Scientist: The target is Asp3, an accessory Sec system protein from Streptococcus: MTRQLLKKIEWQDVRSGSTYLYGSLLRIEEDGQAILDNERMAPGKPLANFLSRTNYQGNRFSPILPILEAGQTYDVVANLETIPENRYYIQIDFFNRQNETIQSKIFRVGEERFVCPEDTFSYQLTVRSAGCSRLTYRNVTLYHVTQEASEEISLPSASYQKENLPEELDFIRDLIHLEQ

The starting binder is an antibody Fv, numbered sequentially along each chain: VH: EVKLHQSGAELVNPGASVKISCKAPGYIFTRSYMEWVKQRPGHGLEWIGEILPYKGKTNYNEKFKDKATFTADTSSNTAYMQLSSLTSDDSAVYYCAKTSLMYWGQGTTVTVSS VL: DIELTQSPSSMYASLGERVTITCKASQDIDGDLNWFQQKPGKSPKTLIYHSKVLADGVPSRFSGSGSGQDYSLIISSLEFEDMGIYYCLQHYDDTYTFGGGTKLELK

The two are predicted to dock like this:
């Protein structure tokens, strides 16, 4: 399994209209991490929300979330901290062309892998409180997961030279380490 | 795990007052609300109100505003609920809770003698 | 003042049965509803928050559904350890109201 970075979403990528900051004290550190303090971030409150599509006439914003391919496997990795510890979850909602929800997935701490549903036109990603008073946001990162990218084929005890490689293995010649 | 620890059971006379304590870990105590809940047999759960320890800000359920008084001591990470002018209707188990009622204390039984 | 009407107030069910408990709010509460289980002599335990999210350590036979004013707690296959009293709680706009409770007993 190989992870390929699609997008690292840092606080500088967050738009004010796409997050719940109401009643929170926000502090941005020199390294770019954000600290949100709120006396009541009740379970389920949205703390950050990211869209794969935006469509405001006259006020167009580039979508933060990357395009996903239906049927492909992805990982969502949260680099967040809360007080109390581990009191957040990620919700991803997938929509069809009629903007109807076709699937919602919940990722608790330690859960990260999903398959993009068939018929997905757009999706949103929401970081939600599971009951906390502080969130430290470093990033949320999306990866594409592939079963096989390129693998070196390890041949048995006999090594093949380039000129004597069996025809059955010729289609993978560039992927094989050959000993001289 | 968040753990809240309440004071022990109380047996009190009608007309008296009682003070229940609730201690929480310091990392959640000072800057988030502490909630208080009453449970009587046959009456379910009732929210009494809340206190924000570092500001001393309180919000009371109207039913309890003349019954309950909240205080907090941030140096000991302990919140208090005082119940006054006790009657048999005040006999109940009282809970403290944190983080929008996600974490509960073990409960304190108050019995008002007849 | 948001009221919660929880139904039924009590019920009997057999092991393995699907159990549904409902909670109706007097207004739209936008999913700000939690479900609790309480066993005799114990504090309430959070089962589900934000109407649908299982709390840590809660068995997958528990689920929540609903939106707007209408919410349900579902036990897909009842087990002996599920006996107790169930409460819903709304926390919309930082106000709190409990449902009346549902006592679940073995048939």
């Amino acid at each position: 399994m190989t992870r390929q970075l699609l997008k690292k979403i840092e606080w500088q990528d967050v738009r004010s209209g796409s997050t719940y900051l109401y009643g929170s004290l926000l502090r941005i550190e020199e390294d770019g991490q954000a600290i949100l303090d709120n006396e009541r971030m009740a379970p389920g409150k949205p703390l950050a929300n990211f869209l794969s599509r935006t469509n405001y006439q006259g006020n167009r914003f580039s979508p933060i979330l990357p395009i996903l391919e239906a049927g492909q496997t992805y990982d969502v990795v949260a680099n967040l901290e809360t007080i109390p510890e581990n009191r957040y979850y990620i919700q991803i909602d997938f929509f069809n062309r009629q903007n109807e929800t076709i699937q919602s997935k919940i990722f608790r701490v330690g859960e990260e892998r999903f398959v993009c549903p068939e018929d997905t036109f757009s999706y949103q990603l929401t970081v939600r409180s599971a009951g906390c008073s502080r969130l430290t946001y470093r990033n949320v990162t999306l990866y594409h997961v592939t079963q096989e990218a390129s693998e070196e084929i390890s041949l048995p005890s006999a090594s093949y030279q380039k000129e004597n490689l069996p025809e059955e293995l010729d289609f993978i010649r560039d992927l094989i380490h050959l000993e001289q | 795990e968040v753990k809240l620890h309440q004071s022990g059971a109380e047996l009190v006379n009608p007309g008296a007052s009682v003070k229940i304590s609730c201690k929480a870990p310091g990392y959640i105590f000072t800057r988030s609300y502490m909630e208080w809940v009453k449970q009587r047999p046959g009456h379910g759960l009732e929210w009494i109100g809340e206190i924000l320890p570092y500001k001393g800000k309180t919000n009371y359920n109207e039913k309890f505003k003349d019954k309950a008084t909240f205080t907090a001591d941030t140096s000991s990470n302990t919140a208090y609920m005082q119940l006054s002018s006790l009657t048999s209707d005040d006999s109940a188990v009282y809970y403290c809770a944190k983080t929008s009622l996600m974490y509960w204390g073990q409960g304190t039984t108050v019995t008002v003698s007849s | 003042d948001i009221e919660l009407t929880q139904s039924p107030s009590s019920m009997y069910a057999s092991l393995g049965e699907r159990v549904t408990i409902t909670c109706k709010a007097s207004q739209d509460i936008d999913g700000d509803l939690n479900w609790f289980q309480q066993k005799p002599g114990k504090s309430p335990k959070t089962l589900i928050y934000h109407s649908k999210v299982l709390a840590d350590g809660v068995p997958s036979r528990f689920s929540g559904s609903g939106s707007g004013q209408d919410y349900s707690l579902i036990i897909s296959s009842l087990e002996f350890e599920d006996m107790g009293i169930y409460y819903c709680l709304q926390h919309y706009d930082d106000t709190y109201t409990f449902g009346g409770g549902t006592k679940l007993e073995l048939k």

Where do they meet?

Colleague: Mostly on target loops. Target Arg40 is surrounded by heavy Glu35, heavy Glu50, light Asp94 and light Tyr96, while target Glu39 faces CDR-H2. Target Ala42, Pro43, Ile83, Pro84 and Tyr89 offer nonpolar surface, and target Arg87 and Arg108 take part in hydrogen bonds. Every structure and every effect on binding here is a computational call, not a measurement.

Scientist: The first round changes heavy Tyr27 to Ser and heavy Ser100 to His. Is that better, worse or the same for binding?

Colleague: Worse, by prediction. Heavy His100 reaches beyond target Ala42 to Arg40, Pro43 and the Glu39 backbone. But heavy Ser27 only grazes target Ile83, where the tyrosine covered Ile83 and Pro84, and heavy Glu35 and Lys55 lose their salt bridges. Those losses may outweigh the gain.

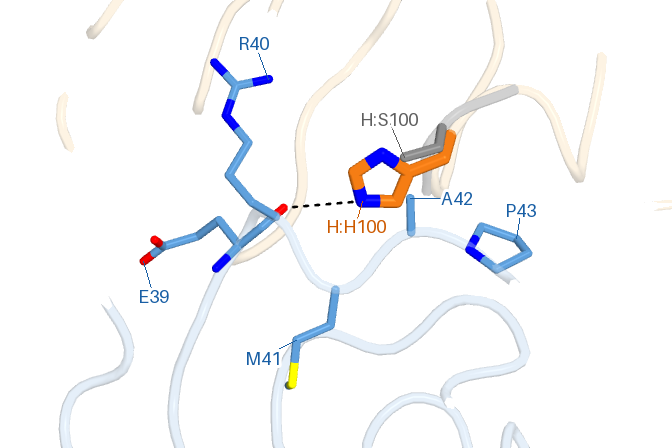
Heavy Ser100 to His beside target Glu39 through Pro43, with the old side chain gray, the new one orange and target residues blue. Dashes in these pictures mark polar contacts in a single prediction; the description keeps to bonds found in a majority of the models.

Scientist: What's the verdict on light Asp32 to Gly with light His50 to Asn?

Colleague: Very unfavorable: much weaker predicted binding. Light Asp32 forms a salt bridge with target Lys45, and light His50 rests on target Gly44. The variant cannot be placed reliably, so the loss of those contacts is only a plausible cause.

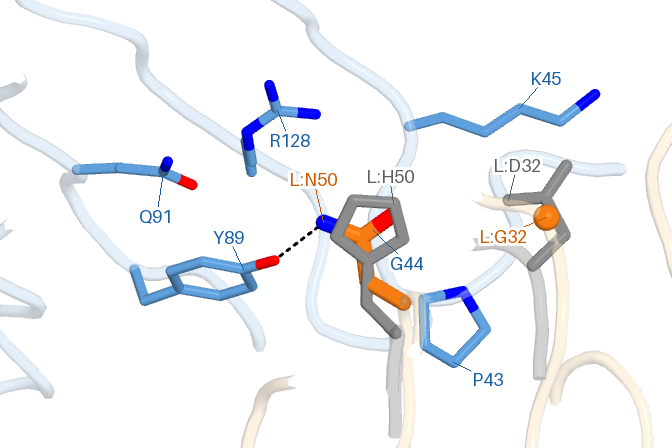
Light His50 to Asn and Asp32 to Gly, near target Gly44, Lys45 and Tyr89.

Scientist: Would heavy Glu50 to Arg with light Tyr96 to Met be expected to raise or lower binding?

Colleague: Lower it sharply, most likely. Both original residues hold target Arg40, the glutamate by a salt bridge and the tyrosine by a hydrogen bond. No trustworthy pose emerges, but an arginine facing another arginine probably brings repulsion. The start remains the working design.

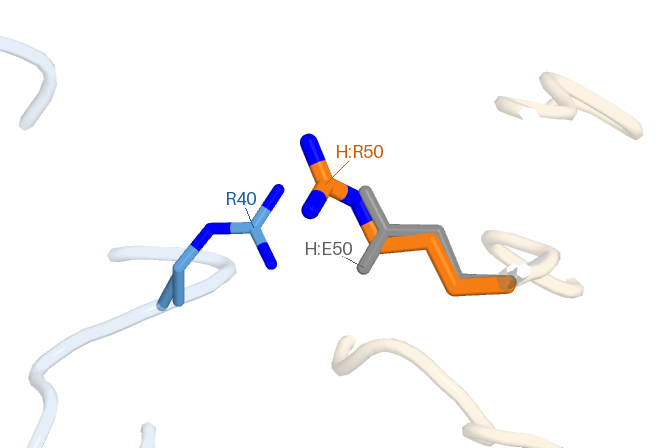
Heavy Glu50 to Arg, laid onto the earlier pose beside target Arg40.

Scientist: In which direction do heavy Ile28 to Leu and heavy Thr99 to Ile push binding?

Colleague: Upward, as computed, so both enter the working design. Heavy Leu28 lies against target Pro84 as isoleucine does. Heavy Ile99 keeps threonine's contact with target Gly131 and adds Cys132. A larger nonpolar side chain may fit that loop more fully, though neither change is tested alone.

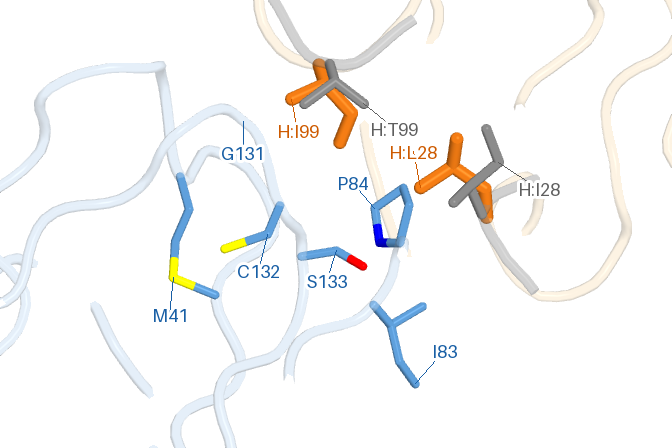
Heavy Thr99 to Ile and Ile28 to Leu, near target Pro84, Gly131 and Cys132.

Scientist: Is heavy Met102 to Ala with light Val53 to Ile better, worse or the same as the working design?

Colleague: Predicted to be worse. Light Ile53 adds target Ile106 to valine's contact with Tyr89, and heavy Tyr103 gains a hydrogen bond to the target Gly131 backbone. Heavy Ala102 still meets target Pro43. Alanine may cover it less well, but the contacts alone don't explain the drop.

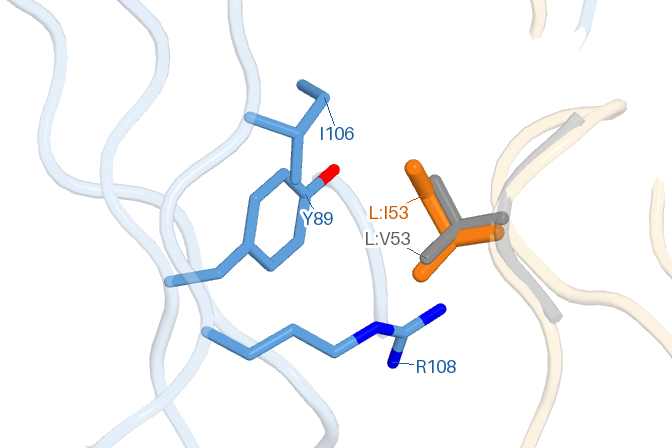
Light Val53 to Ile near target Tyr89, Ile106 and Arg108, with the earlier binder laid onto the variant's pose.

Scientist: What's the verdict on heavy Leu28 to Ile, a reversion, with heavy Ser32 to Asp?

Colleague: Indifferent: no real change in modelled binding, and neither is kept. Heavy position 28 still touches target Pro84, and heavy position 32 still only brushes target Glu39 and Ser133. This hints that heavy Ile99 matters more in the earlier gain, without isolating it.

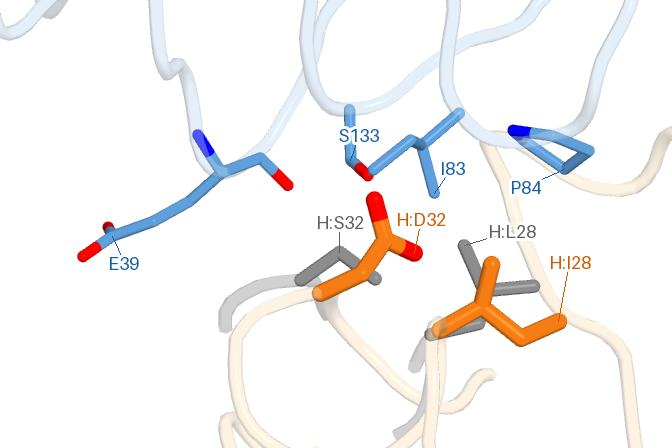
Heavy Leu28 to Ile and Ser32 to Asp, near target Glu39, Pro84 and Ser133.

Scientist: Should heavy Ser100 to Leu with heavy Leu101 to Gln raise or lower binding?

Colleague: Raise it, the prediction says, and both are carried forward. Where serine touches only target Ala42, heavy Leu100 spans Arg40, Ala42 and Pro43, whose carbon surfaces plausibly suit leucine. Heavy position 101, previously without a steady partner, gains a backbone hydrogen bond to target Arg87, and heavy Tyr103 settles against that arginine. Meanwhile, heavy Val2 and Leu28 ease off target Pro84, and heavy Ile99 leaves target Gly131.

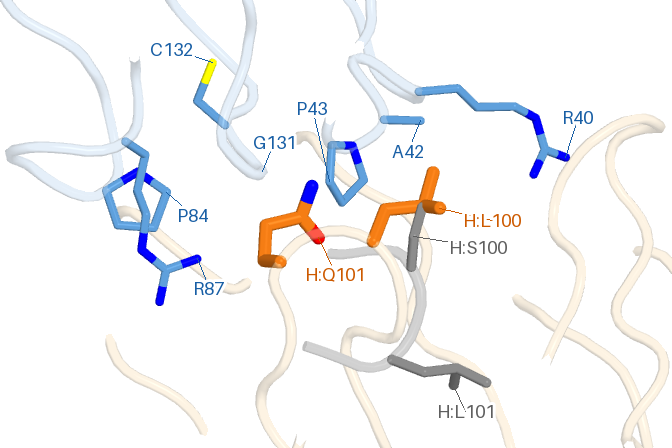
Heavy Ser100 to Leu and Leu101 to Gln near target Arg40, Ala42, Pro43 and Arg87, with the earlier binder laid onto the variant's pose.

Scientist: Which way do heavy Tyr54 to Gly and light Asp94 to Glu push binding?

Colleague: Nowhere; predicted binding stays about level, and the working design stands. Either acid at light position 94 pairs with target Arg40. Glycine gives up the tyrosine's packing and hydrogen bond with target Glu39. Heavy Arg31 may compensate by reaching target Asp37 and Ile83, although it also nears the positive target Arg134.

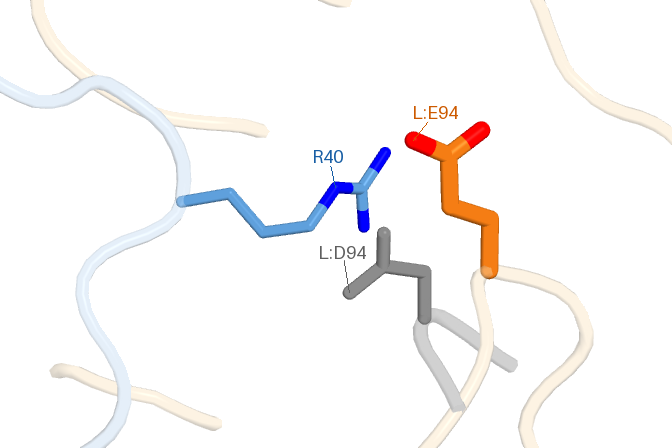
Light Asp94 to Glu beside target Arg40.

Scientist: How does the round with heavy Tyr33 to Asn and light Asp56 to Ser compare: better, worse or the same?

Colleague: Worse, as modelled. The heavy Tyr33 ring lies across target Glu39 and Arg40, which asparagine scarcely reaches. Light Ser56 drops the aspartate's salt bridge with target Arg108, and heavy Tyr54 and Lys55 release target Glu39. Either change could be responsible.

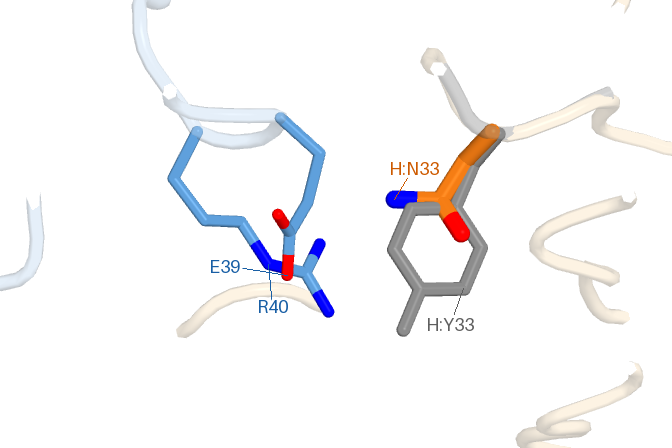
Heavy Tyr33 to Asn beside target Glu39 and Arg40.

Scientist: What's the binding verdict on heavy Tyr27 to Phe with heavy Leu52 to Arg?

Colleague: Unfavorable: weaker binding is expected. Phenylalanine preserves the ring's contact with target Ile83 and Pro84. Heavy Arg52 touches target Glu39 as leucine does and adds a salt bridge, but heavy Tyr54 and Lys55 lose that glutamate. The new charge seems to displace existing partners.

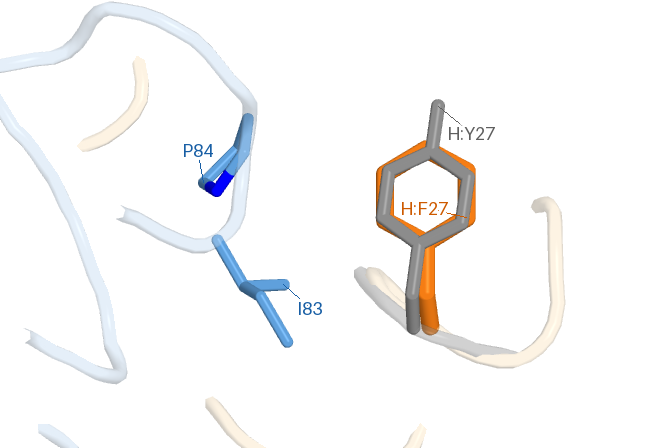
Heavy Tyr27 to Phe beside target Ile83 and Pro84.

Scientist: Would you expect heavy Ser32 to Arg with heavy Tyr54 to Asn to raise or lower binding?

Colleague: Lower it, most likely. Unlike the marginal serine, heavy Arg32 pairs with target Asp37 and hydrogen bonds to Ser133, but it also approaches target Arg134. Heavy Asn54 loses hold of target Glu39. Since the round with glycine there comes out level, repulsion from target Arg134 is a reasonable suspect.

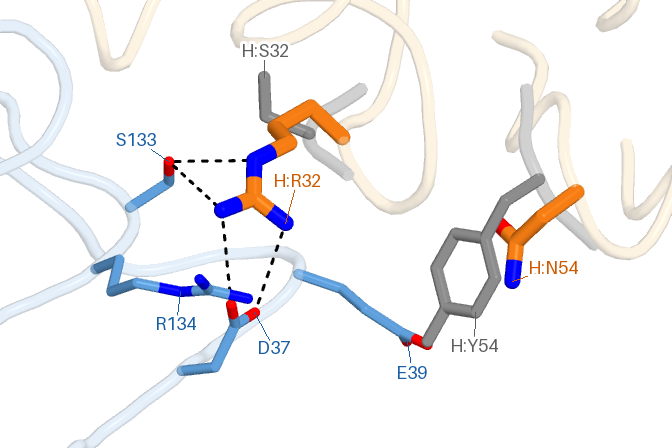
Heavy Ser32 to Arg and Tyr54 to Asn, near target Asp37, Glu39, Ser133 and Arg134.

Scientist: Where do heavy Gln101 to Phe and light Asp30 to Asn push binding?

Colleague: Steeply downward, by prediction. Light position 30 has no stable target partner either way. Heavy Phe101 loses the backbone hydrogen bond to target Arg87, and the binder shifts. Some earlier packing returns, but heavy Lys55, Leu100 and Tyr103 lose contacts with target Glu39, Arg40 and Arg87, respectively. The bulky ring may reposition CDR-H3.

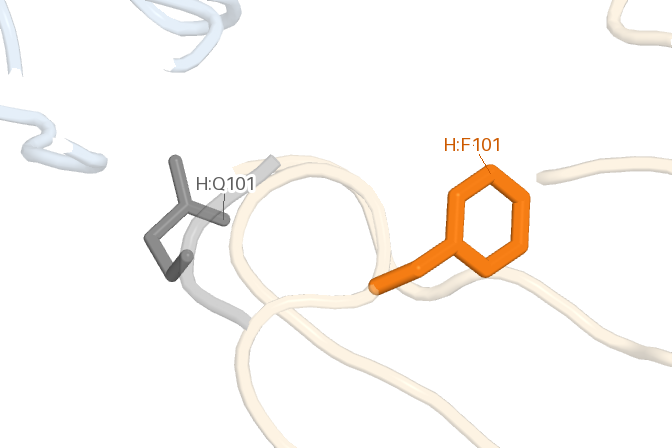
Heavy Gln101 to Phe, with the earlier binder laid onto the variant's pose and no target residue near enough to draw.

Scientist: Is heavy Glu50 to Asp with heavy Met102 to Trp better, worse or the same?

Colleague: Computed to be worse. The shorter acid still pairs with target Arg40, and heavy Glu35 rejoins it. Heavy Trp102, however, trades methionine's contact with target Pro43 for Arg87 and Ala130. Together with the alanine round, this suggests a flexible, medium-sized side chain suits that spot.

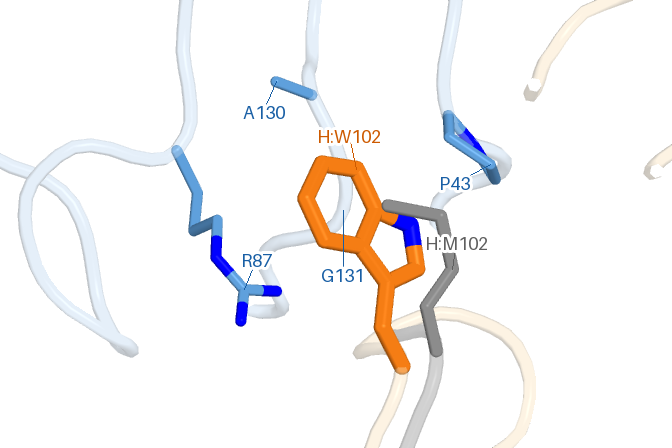
Heavy Met102 to Trp, near target Pro43, Arg87 and Ala130.

Scientist: And the verdict on heavy Leu100 to Glu with light His91 to Glu?

Colleague: Unfavorable: weaker predicted binding. Heavy Glu100 retains leucine's partners and adds a hydrogen bond to the target Met41 backbone. Light position 91 only skims target Ala42 and Pro43 in both forms. Stripping water from acids beside this nonpolar patch may cost more than the new bond repays.

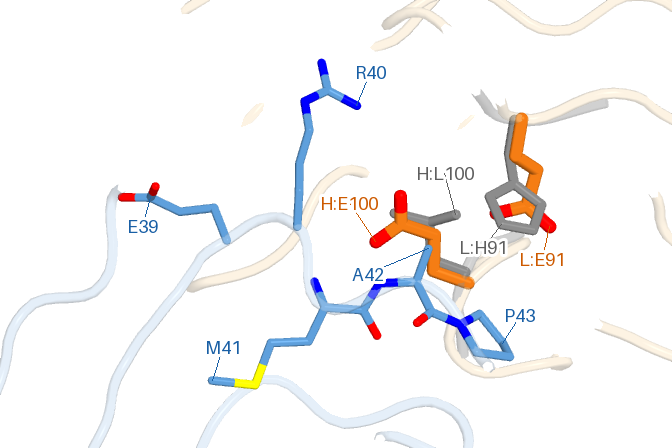
Heavy Leu100 to Glu and light His91 to Glu, beside target Glu39 through Pro43.

Scientist: Are heavy Leu28 to Ser and heavy Leu52 to Phe expected to raise or lower binding?

Colleague: Lower it greatly, most likely. Heavy position 28 stays peripheral, grazing target Ile83 and Ser133 instead of Pro84. Heavy Phe52 still touches target Glu39, but heavy Tyr54 and Lys55 let go of it. As with arginine at this position, a larger side chain may crowd out its neighbors.

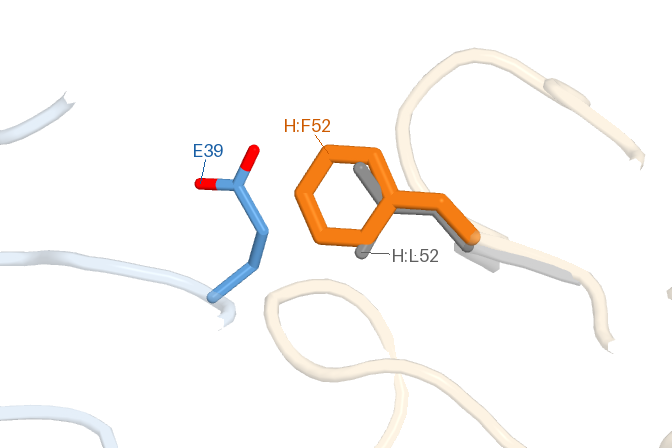
Heavy Leu52 to Phe beside target Glu39.

Scientist: In which direction do heavy Ser32 to Ala and light Tyr49 to Arg push binding?

Colleague: Far downward, as modelled. Heavy Ala32 is as marginal as serine. Light Tyr49, a framework residue, sits against target Pro43, Tyr89 and Ala130, and arginine loses the Tyr89 contact. The light Leu54 backbone hydrogen bond to target Arg108 also goes, as does the heavy Lys55 salt bridge. A charge is probably a poor substitute for a ring on this surface.

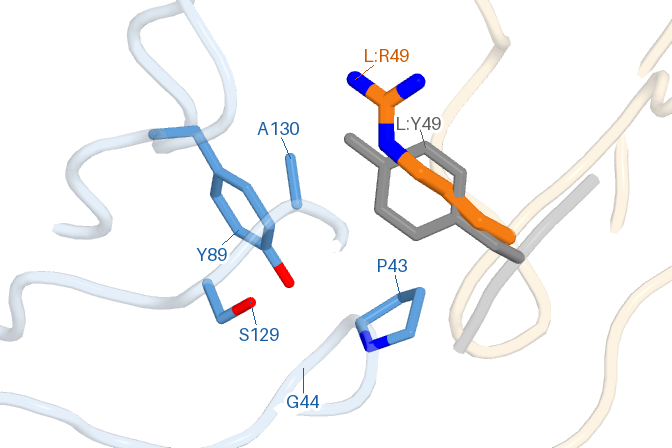
Light Tyr49 to Arg, near target Pro43, Tyr89 and Ala130.

Scientist: Which design comes out best overall?

Colleague: The one carrying heavy Ile28 to Leu, Thr99 to Ile, Ser100 to Leu and Leu101 to Gln. It is predicted to bind far better than the start, with a confidently modelled interface: VH: EVKLHQSGAELVNPGASVKISCKAPGYLFTRSYMEWVKQRPGHGLEWIGEILPYKGKTNYNEKFKDKATFTADTSSNTAYMQLSSLTSDDSAVYYCAKILQMYWGQGTTVTVSS VL: DIELTQSPSSMYASLGERVTITCKASQDIDGDLNWFQQKPGKSPKTLIYHSKVLADGVPSRFSGSGSGQDYSLIISSLEFEDMGIYYCLQHYDDTYTFGGGTKLELK

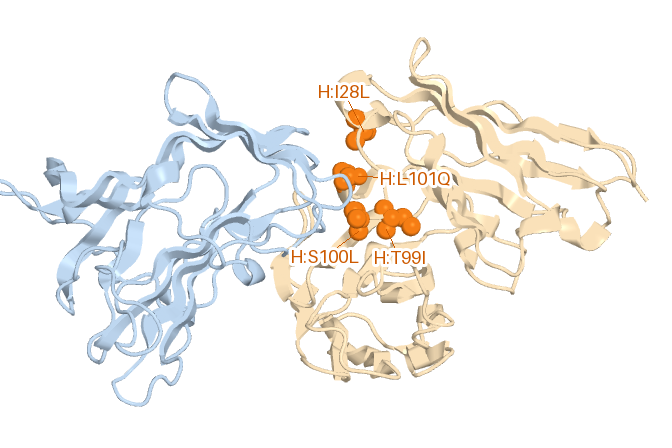
The whole final complex, with the target pale blue, the binder pale orange and side chains that differ from the start as orange spheres.

Scientist: So what does this target want from a binder?

Colleague: Because the changes come in pairs, single-position preferences are inferences. In CDR-H3, the predictions favor nonpolar side chains, with heavy Leu100 and Met102 over the target Ala42 and Pro43 patch and heavy Ile99 alongside. Heavy Gln101 and Tyr103 supply hydrogen bonds to target Arg87.

Around that, they favor complementary charges: acids at heavy 50 and light 94 for target Arg40, heavy Lys55 for target Glu39, and light Asp56 for target Arg108. They also favor keeping aromatic rings at heavy 27, heavy 33 and light 49, and leaving the light Asp32 and His50 pair intact.

They disfavor bulk at heavy 52, phenylalanine at heavy 101, very small or large residues at heavy 102, acids beside the nonpolar patch, and arginine at heavy 32, heavy 50 or light 49. An added salt bridge or hydrogen bond is no assurance of better predicted binding, especially when it displaces an existing partner.